Binder edits at the surface of a DUF695 domain-containing protein

The target is a DUF695 domain-containing protein.

Target sequence: MSDADESVSAMETPIAPESGDEEHAVIAHFRLASGGFGEADQRELVYEAEQAMAAAVEAADVGEVDGNEFGGGEAVVYAYGPDADALFKVMESTLRGLPFRPAHVVLRRGDGESRLDL

Starting minibinder sequence: SEENRKEFIEALKALAERLIEINPELRKEGEMKLVFEGMPNYKFKYKDGKISVSGIVEEKLDEDGILLKLEFEGKRFVIYRRDGKFYWRERKLR

The predicted pose of the binder on its target:
């Protein structure tokens, strides 16, 4: 009857679940001014930023931008590649240009993570 | 609850807007086919710039877990509830 046991755990798994152990990640978190999923115009800003970063990351051949999440008053953008620092260098100006605060980025390298406030 | 149902309907409409943004050809179809996991079937209709949804899920909206799972254009979309809050996630399929 309850669906919670099988699905919730899968949603909380590592950011790069299907990549090899060697793949790095940049996961950007933004607090939206509105709660929940944000307003349509807030989501549009995130989609536009995601698309711009996806193009830049592809052009630099440093990885790919993989997706987004909205909920709990936050927006999240996911990117993966062989080098989190190279990814972030390409994405940084766009991420800092988004108007949502507080915001931070998690840089995942192998089993290690570091956090950078924007 | 009625509040949770309203929030879920807004999430479904936002999802439909996103799908049309990814593939504008959907603006010309009257009905979108979706694959749901762990939920009853939902149908989205796009007509004259308006989105409607049918096939409302009854009471699982008050419990944590996956509420909708859809694969579209190489991406997986999930609407889920965790710690009493609703989330929407879009990720590439691998």
């Amino acid at each position: 009857m309850s669906d919670a046991d099988e699905s919730v755990s899968a949603m909380e798994t590592p950011i790069a679940p299907e990549s090899g152990d060697e793949e790095h990640a940049v996961i950007a978190h933004f607090r939206l001014a509105s709660g929940g999923f944000g307003e349509a115009d807030q989501r549009e800003l995130v989609y536009e930023a995601e698309q711009a970063m996806a193009a830049a990351v592809e052009a630099a051949d440093v990885g790919e931008v993989d997706g987004n999440e909205f909920g709990g008053g936050e927006a999240v953008v996911y990117a993966y590649g062989p080098d989190a620092d190279a990814l972030f260098k390409v994405m940084e100006s766009t991420l800092r240009g988004l108007p949502f605060r507080p915001a931070h980025v998690v840089l995942r390298r192998g089993d290690g993570e570091s956090r950078l406030d924007l | 609850s009625e509040e949770n149902r309203k929030e879920f309907i807004e999430a479904l409409k936002a999802l439909a807007e996103r799908l049309i943004e990814i593939n504008p050809e959907l603006r010309k179809e009257g009905e979108m086919k979706l694959v749901f996991e762990g939920m009853p079937n939902y149908k989205f209709k796009y007509k004259d710039g308006k989105i409607s949804v049918s096939g409302i899920v009854e009471e699982k909206l008050d419990e944590d877990g996956i509420l909708l799972k859809l694969e579209f254009e190489g991406k997986r979309f999930v609407i889920y509830r965790r710690d009493g809050k609703f989330y929407w996630r879009e990720r590439k399929l691998r």

Every structure, gain, loss and neutral effect described here is a computational estimate, not a measurement.

Step 1 makes the edit Tyr80Arg in the starting design, our first reference, and binding is predicted to stay about the same. On the binder's fourth strand, Tyr80 lies against target Glu69 and hydrogen-bonds to it. Arginine offers an opposite charge, yet finds no lasting partner. The binder shifts, its Arg82 forms a salt bridge with Glu69, and its Lys92 loses a backbone hydrogen bond to target Asp66. These gains and losses may cancel. The reference keeps Tyr80.

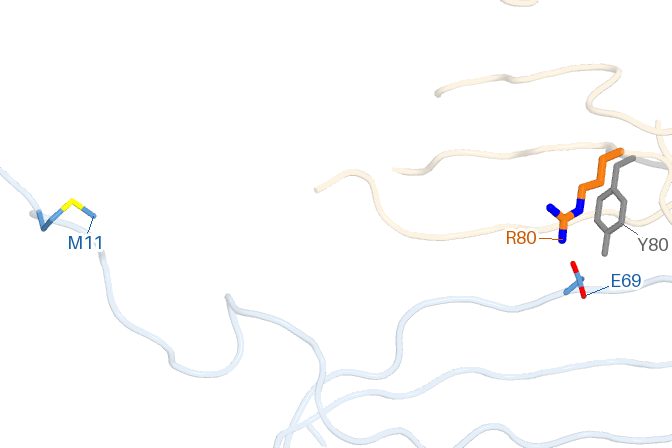
Tyr80Arg near target Met11 and Glu69, with the old side chain in gray, the new one in orange and target residues in blue. The close-ups each come from a single predicted structure, whose polar contacts are dashed; the text goes by what most predictions agree on, which may be fewer bonds.

Step 2 tries Arg89Glu, and this form of the binder is predicted to grip the target less tightly. Arg89, on the binder's fifth strand, forms a salt bridge with target Glu69. Glutamate only grazes Glu69 and neighboring Asn68, and as the binder moves, its Arg91 also loses a salt bridge to target Asp66. Reversing a positive charge beside this acidic strand probably turns attraction into repulsion. The edit is dropped.

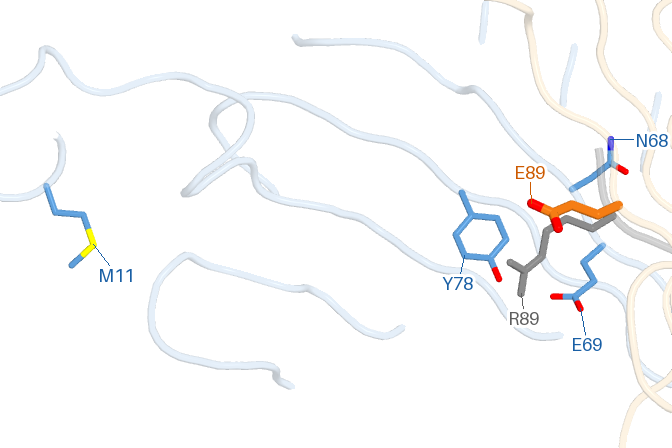
Arg89Glu with target Met11, Asn68, Glu69 and Tyr78.

Under Tyr42Ile, step 3, the interface is expected to become stronger. Position 42 lies in a binder loop, and neither side chain stays in contact with the target. An effect on the binder's own fold is possible, but the contacts do not explain the gain. This design becomes the reference.

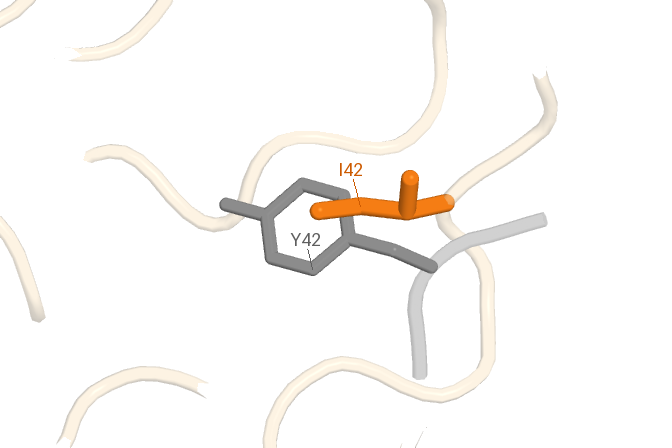
Tyr42Ile, with no target residue close enough to draw.

With Arg76Leu installed in step 4, the design is predicted to be a roughly equivalent binder. Neither residue at this fourth-strand position holds on to the target. Elsewhere, the binder's first helix gains contact with target Phe37 and Arg43, while its fifth strand loses salt bridges to target Glu69 and Asp66, perhaps an even trade. Arg76 stays.

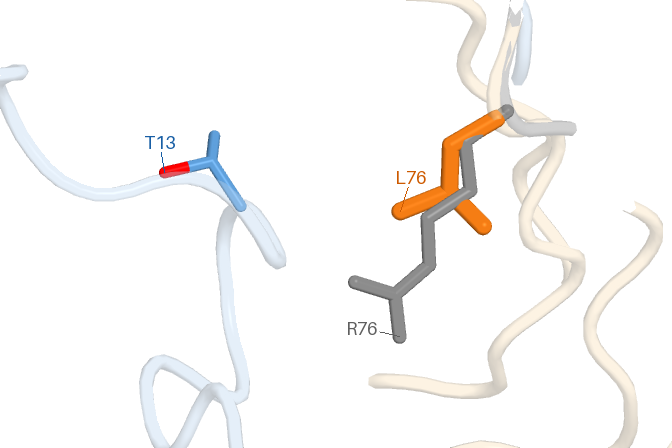
Arg76Leu with target Thr13.

In step 5, Glu90Tyr is predicted to weaken binding greatly. Binder Glu90, on the fifth strand, pairs its backbone with that of target Asn68 and makes a further hydrogen bond to the same residue, although it sits near the like charge of target Glu50. Tyrosine removes that charge, keeps the backbone pairing and rests against target Glu50, Gly67 and Asn68. However, the further hydrogen bond disappears, as does the backbone bond from binder Lys92 to target Asp66. Those polar links appear to matter more than the added packing. The reference is unchanged.

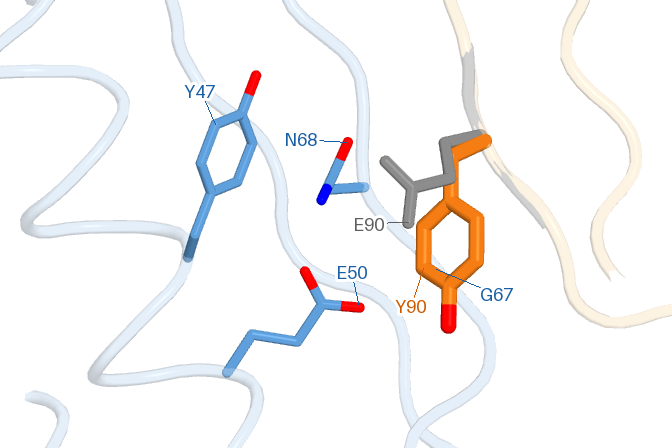
Glu90Tyr with target Tyr47, Glu50, Gly67 and Asn68.

Step 6 gives the Glu90Leu form, which is modelled as gripping far less tightly. Leucine still touches target Asn68 and preserves the backbone pairing, but its side chain cannot hydrogen-bond, and the binder shifts. Again, relief from the nearby negative charge does not seem to repay the lost bond to Asn68. The edit is not kept.

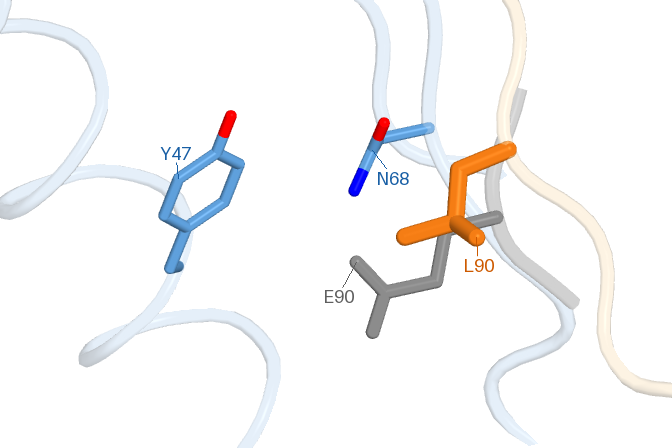
Glu90Leu with target Tyr47 and Asn68.

Under Tyr87Pro, step 7, the interface is predicted to become much weaker. In the reference, Tyr87 of the fifth strand lies across target Glu69, Gly71 and Gly72, where the glycines leave backbone open to a flat ring. Proline only brushes this stretch, the binder moves, and its Trp88 parts from target Tyr47. Proline also restricts the backbone and lacks an amide hydrogen, so it probably distorts the strand right beside the pairing between Trp88 and target Phe70. Tyr87 is retained.

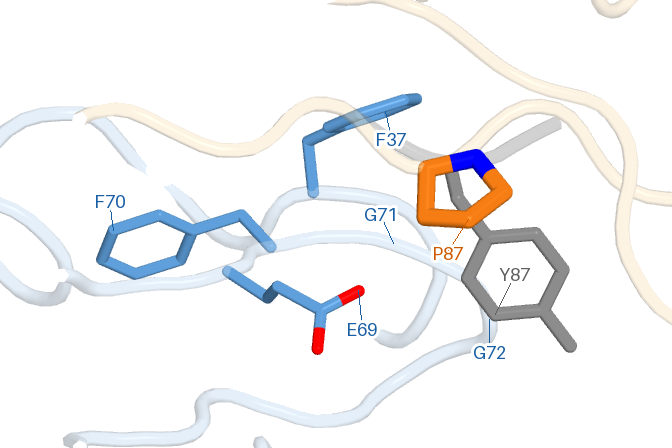
Tyr87Pro with target Phe37, Glu69, Phe70, Gly71 and Gly72.

Step 8 installs Phe86Met, and the result is expected to bind about equally well. At this fifth-strand position, both side chains lean on target Phe37, which suggests that a flexible hydrophobic group can stand in for the aromatic ring. With no clear gain, the reference keeps Phe86.

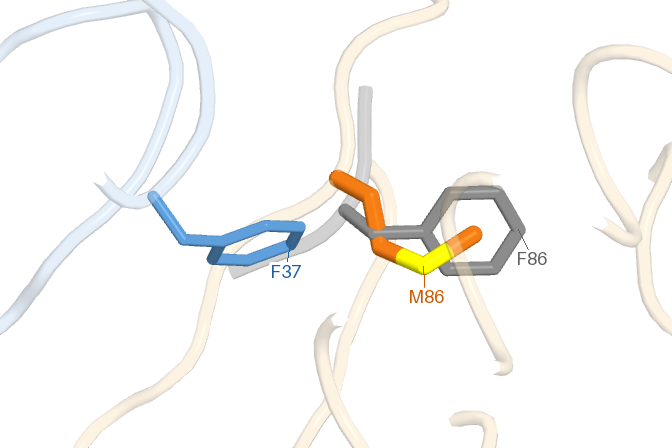
Phe86Met with target Phe37.

In step 9, Tyr80Lys is computed to weaken binding. Lysine makes only glancing contact with target Glu69, giving up the tyrosine's hydrogen bond and packing, and binder Arg89 loses its salt bridge to that glutamate too. Compare step 1: arginine also let go of Glu69, but there the binder gained a salt bridge to it from another position, which may account for the different outcomes. A positive charge placed near an acid does not guarantee a salt bridge. The edit is set aside.

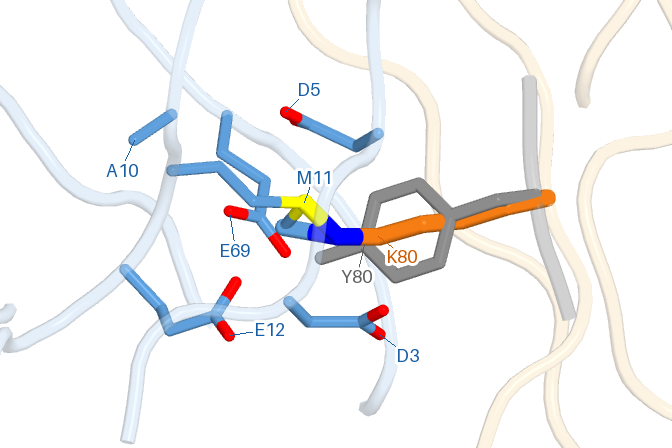
Tyr80Lys with target Asp3, Asp5, Ala10, Met11, Glu12 and Glu69.

Step 10 combines Glu7Lys/Glu10Asn, and this form is predicted to hold the target less tightly. Both positions lie on the binder's first helix, where Glu7 rests against target Phe37 and Glu10 just reaches it. Afterward, Lys7 only skims the ring and Asn10 has no persistent contact. Poorer coverage of Phe37 is a plausible cause, though the loss cannot be assigned to either edit alone. Neither is carried forward.

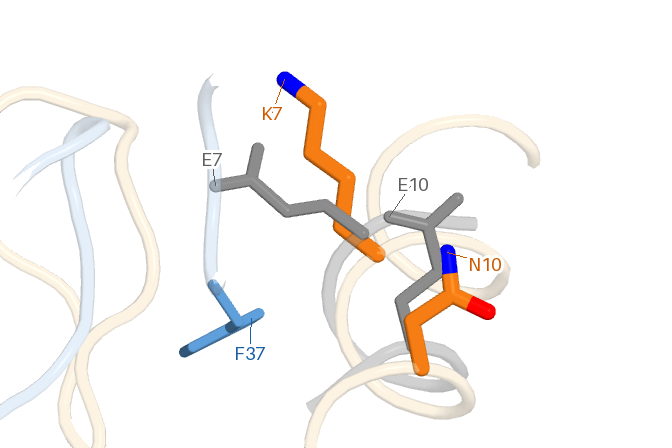
Glu7Lys/Glu10Asn with target Phe37.

Under Glu21Pro/Glu90Ser, step 11, the modelled interface becomes weaker. The edits remove negative charges near target Glu44 and Glu50, respectively. Yet Pro21 makes no stable contact and may disturb the binder's first helix, while Ser90 keeps only the backbone pairing with target Asn68, losing the packing and the further hydrogen bond. That loss fits the earlier results at position 90, but the two effects cannot be separated here. The reference stands.

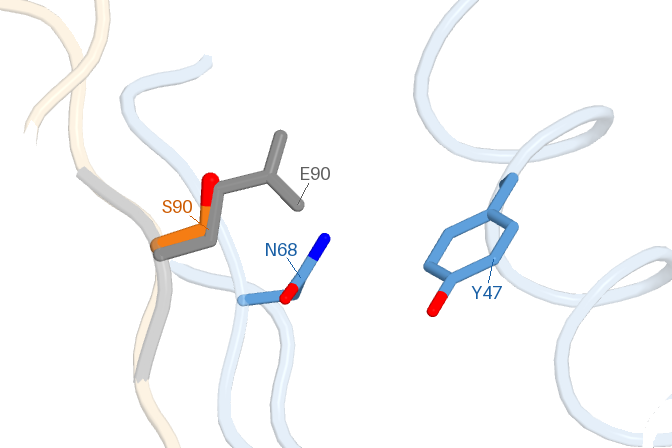
Glu90Ser with target Tyr47 and Asn68.

With Glu21Leu/Ile66Val installed in step 12, the design is predicted to be a superior binder. Where binder Glu21 placed a negative charge beside target Glu44, leucine nestles against both Glu44 and target Tyr47. Unlike proline, it also suits a helix. On the binder's third strand, Val66 touches target Val8, whereas Ile66 had no lasting contact in the reference. Binder Glu10 and Ala14 also settle against target Phe37 and Arg43, respectively. Trading repulsion for packing is a reasonable explanation, although neither edit is tested alone. Both enter the new reference.

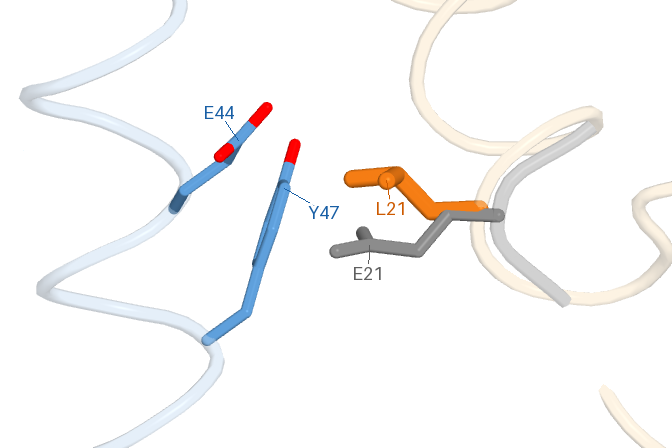
Glu21Leu with target Glu44 and Tyr47.

In step 13, Arg82Leu is predicted to leave binding essentially unchanged. Arg82, on the binder's fourth strand, touches Ser9 near the target's amino terminus, and leucine gives up that contact. The arginine's partners vary from model to model, which suggests that it contributes little. The edit is not adopted.

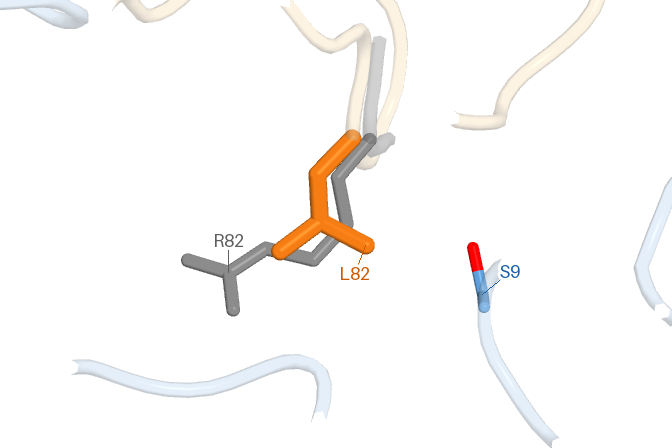
Arg82Leu with target Ser9.

Step 14 gives the Glu90Gly form, whose predicted grip is far looser. Without a side chain, position 90 retains only its backbone bond to target Asn68. The binder shifts, separating its Glu7 from target Phe37 and its Trp88 from target Tyr47. Glycine may make the strand too flexible, and like every other replacement here it loses the further hydrogen bond to Asn68. Glu90 remains.

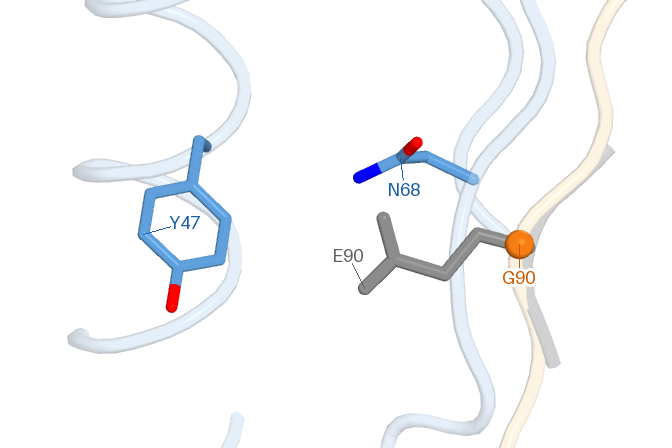
Glu90Gly with target Tyr47 and Asn68.

Under Trp88Leu, step 15, the interface is predicted to become stronger. On the binder's fifth strand, Trp88 touches target Phe37, Tyr47 and Phe70 and pairs its backbone with Phe70. Leucine keeps the backbone bond but packs only against Phe37, and the binder repositions. A smaller hydrophobic side chain may let the strand seat more comfortably, but the contacts alone do not explain the gain. This design becomes the reference.

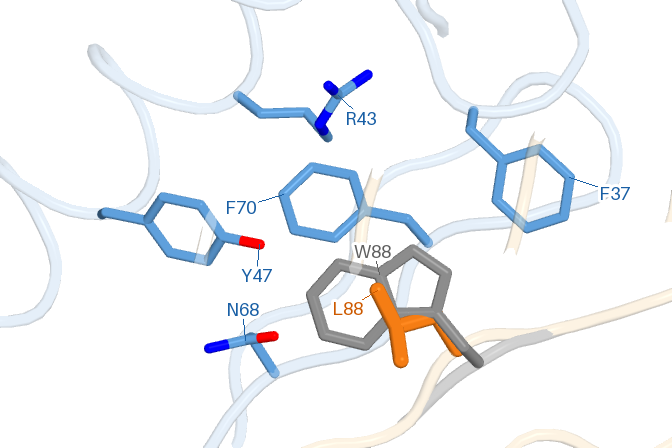
Trp88Leu with target Phe37, Arg43, Tyr47, Asn68 and Phe70.

With Arg82Met/Lys92Arg installed in step 16, the design is expected to prove a comparable binder. Binder position 82 has no sustained target contact before or after. On the fifth strand, Lys92 packs against target Glu64 and forms a salt bridge with it, whereas arginine lies against target Asp66 instead. Both keep the backbone bond to Asp66, while binder Arg89 loses touch with target Tyr78. The new packing may offset the losses, though the edits are only assessed together. Neither is kept.

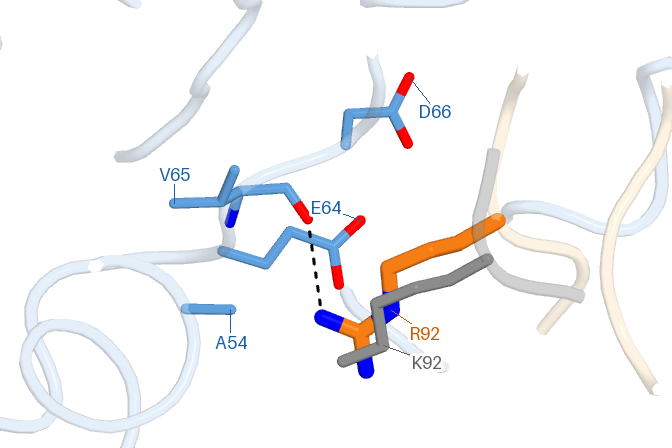
Lys92Arg with target Ala54, Glu64, Val65 and Asp66.

The best design overall is the reference from step 15. It carries Glu21Leu/Tyr42Ile/Ile66Val/Trp88Leu and is predicted to bind far better than the start, with a confidently modelled interface.

Final sequence: SEENRKEFIEALKALAERLILINPELRKEGEMKLVFEGMPNIKFKYKDGKISVSGIVEEKLDEDGVLLKLEFEGKRFVIYRRDGKFYLRERKLR

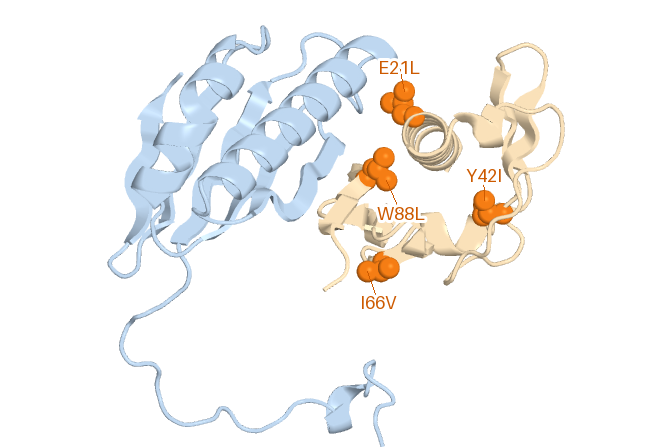
The whole final complex, with the target in pale blue, the binder in pale orange and side chains that differ from the start as orange spheres.

Against this target, the predictions favor a binder strand that pairs with the target's own, through backbone hydrogen bonds from binder positions 88, 90 and 92 to target Phe70, Asn68 and Asp66. Positive side chains complement this acidic stretch: binder Arg89 meets target Glu69, Arg91 meets Asp66, and Lys92 and Arg94 meet Glu64. Binder position 90 is the exception, favoring glutamate despite nearby target Glu50, apparently for its hydrogen bond to Asn68. Tyrosine suits binder position 80, where it hydrogen-bonds to target Glu69, and position 87, where it covers Glu69 and Gly71. At position 88, leucine is favored over tryptophan.

The binder's first helix supplies the other main contact surface, covering target Phe37, Arg43, Glu44 and Tyr47. Here the predictions favor keeping Phe37 covered and placing leucine at binder position 21, at least alongside Val66. Away from the interface, they favor binder Ile42 for reasons the contacts do not reveal. They argue against proline in the pairing strand, a negative charge at position 89, lysine at position 80, and replacing Glu90 merely because it sits near another acid.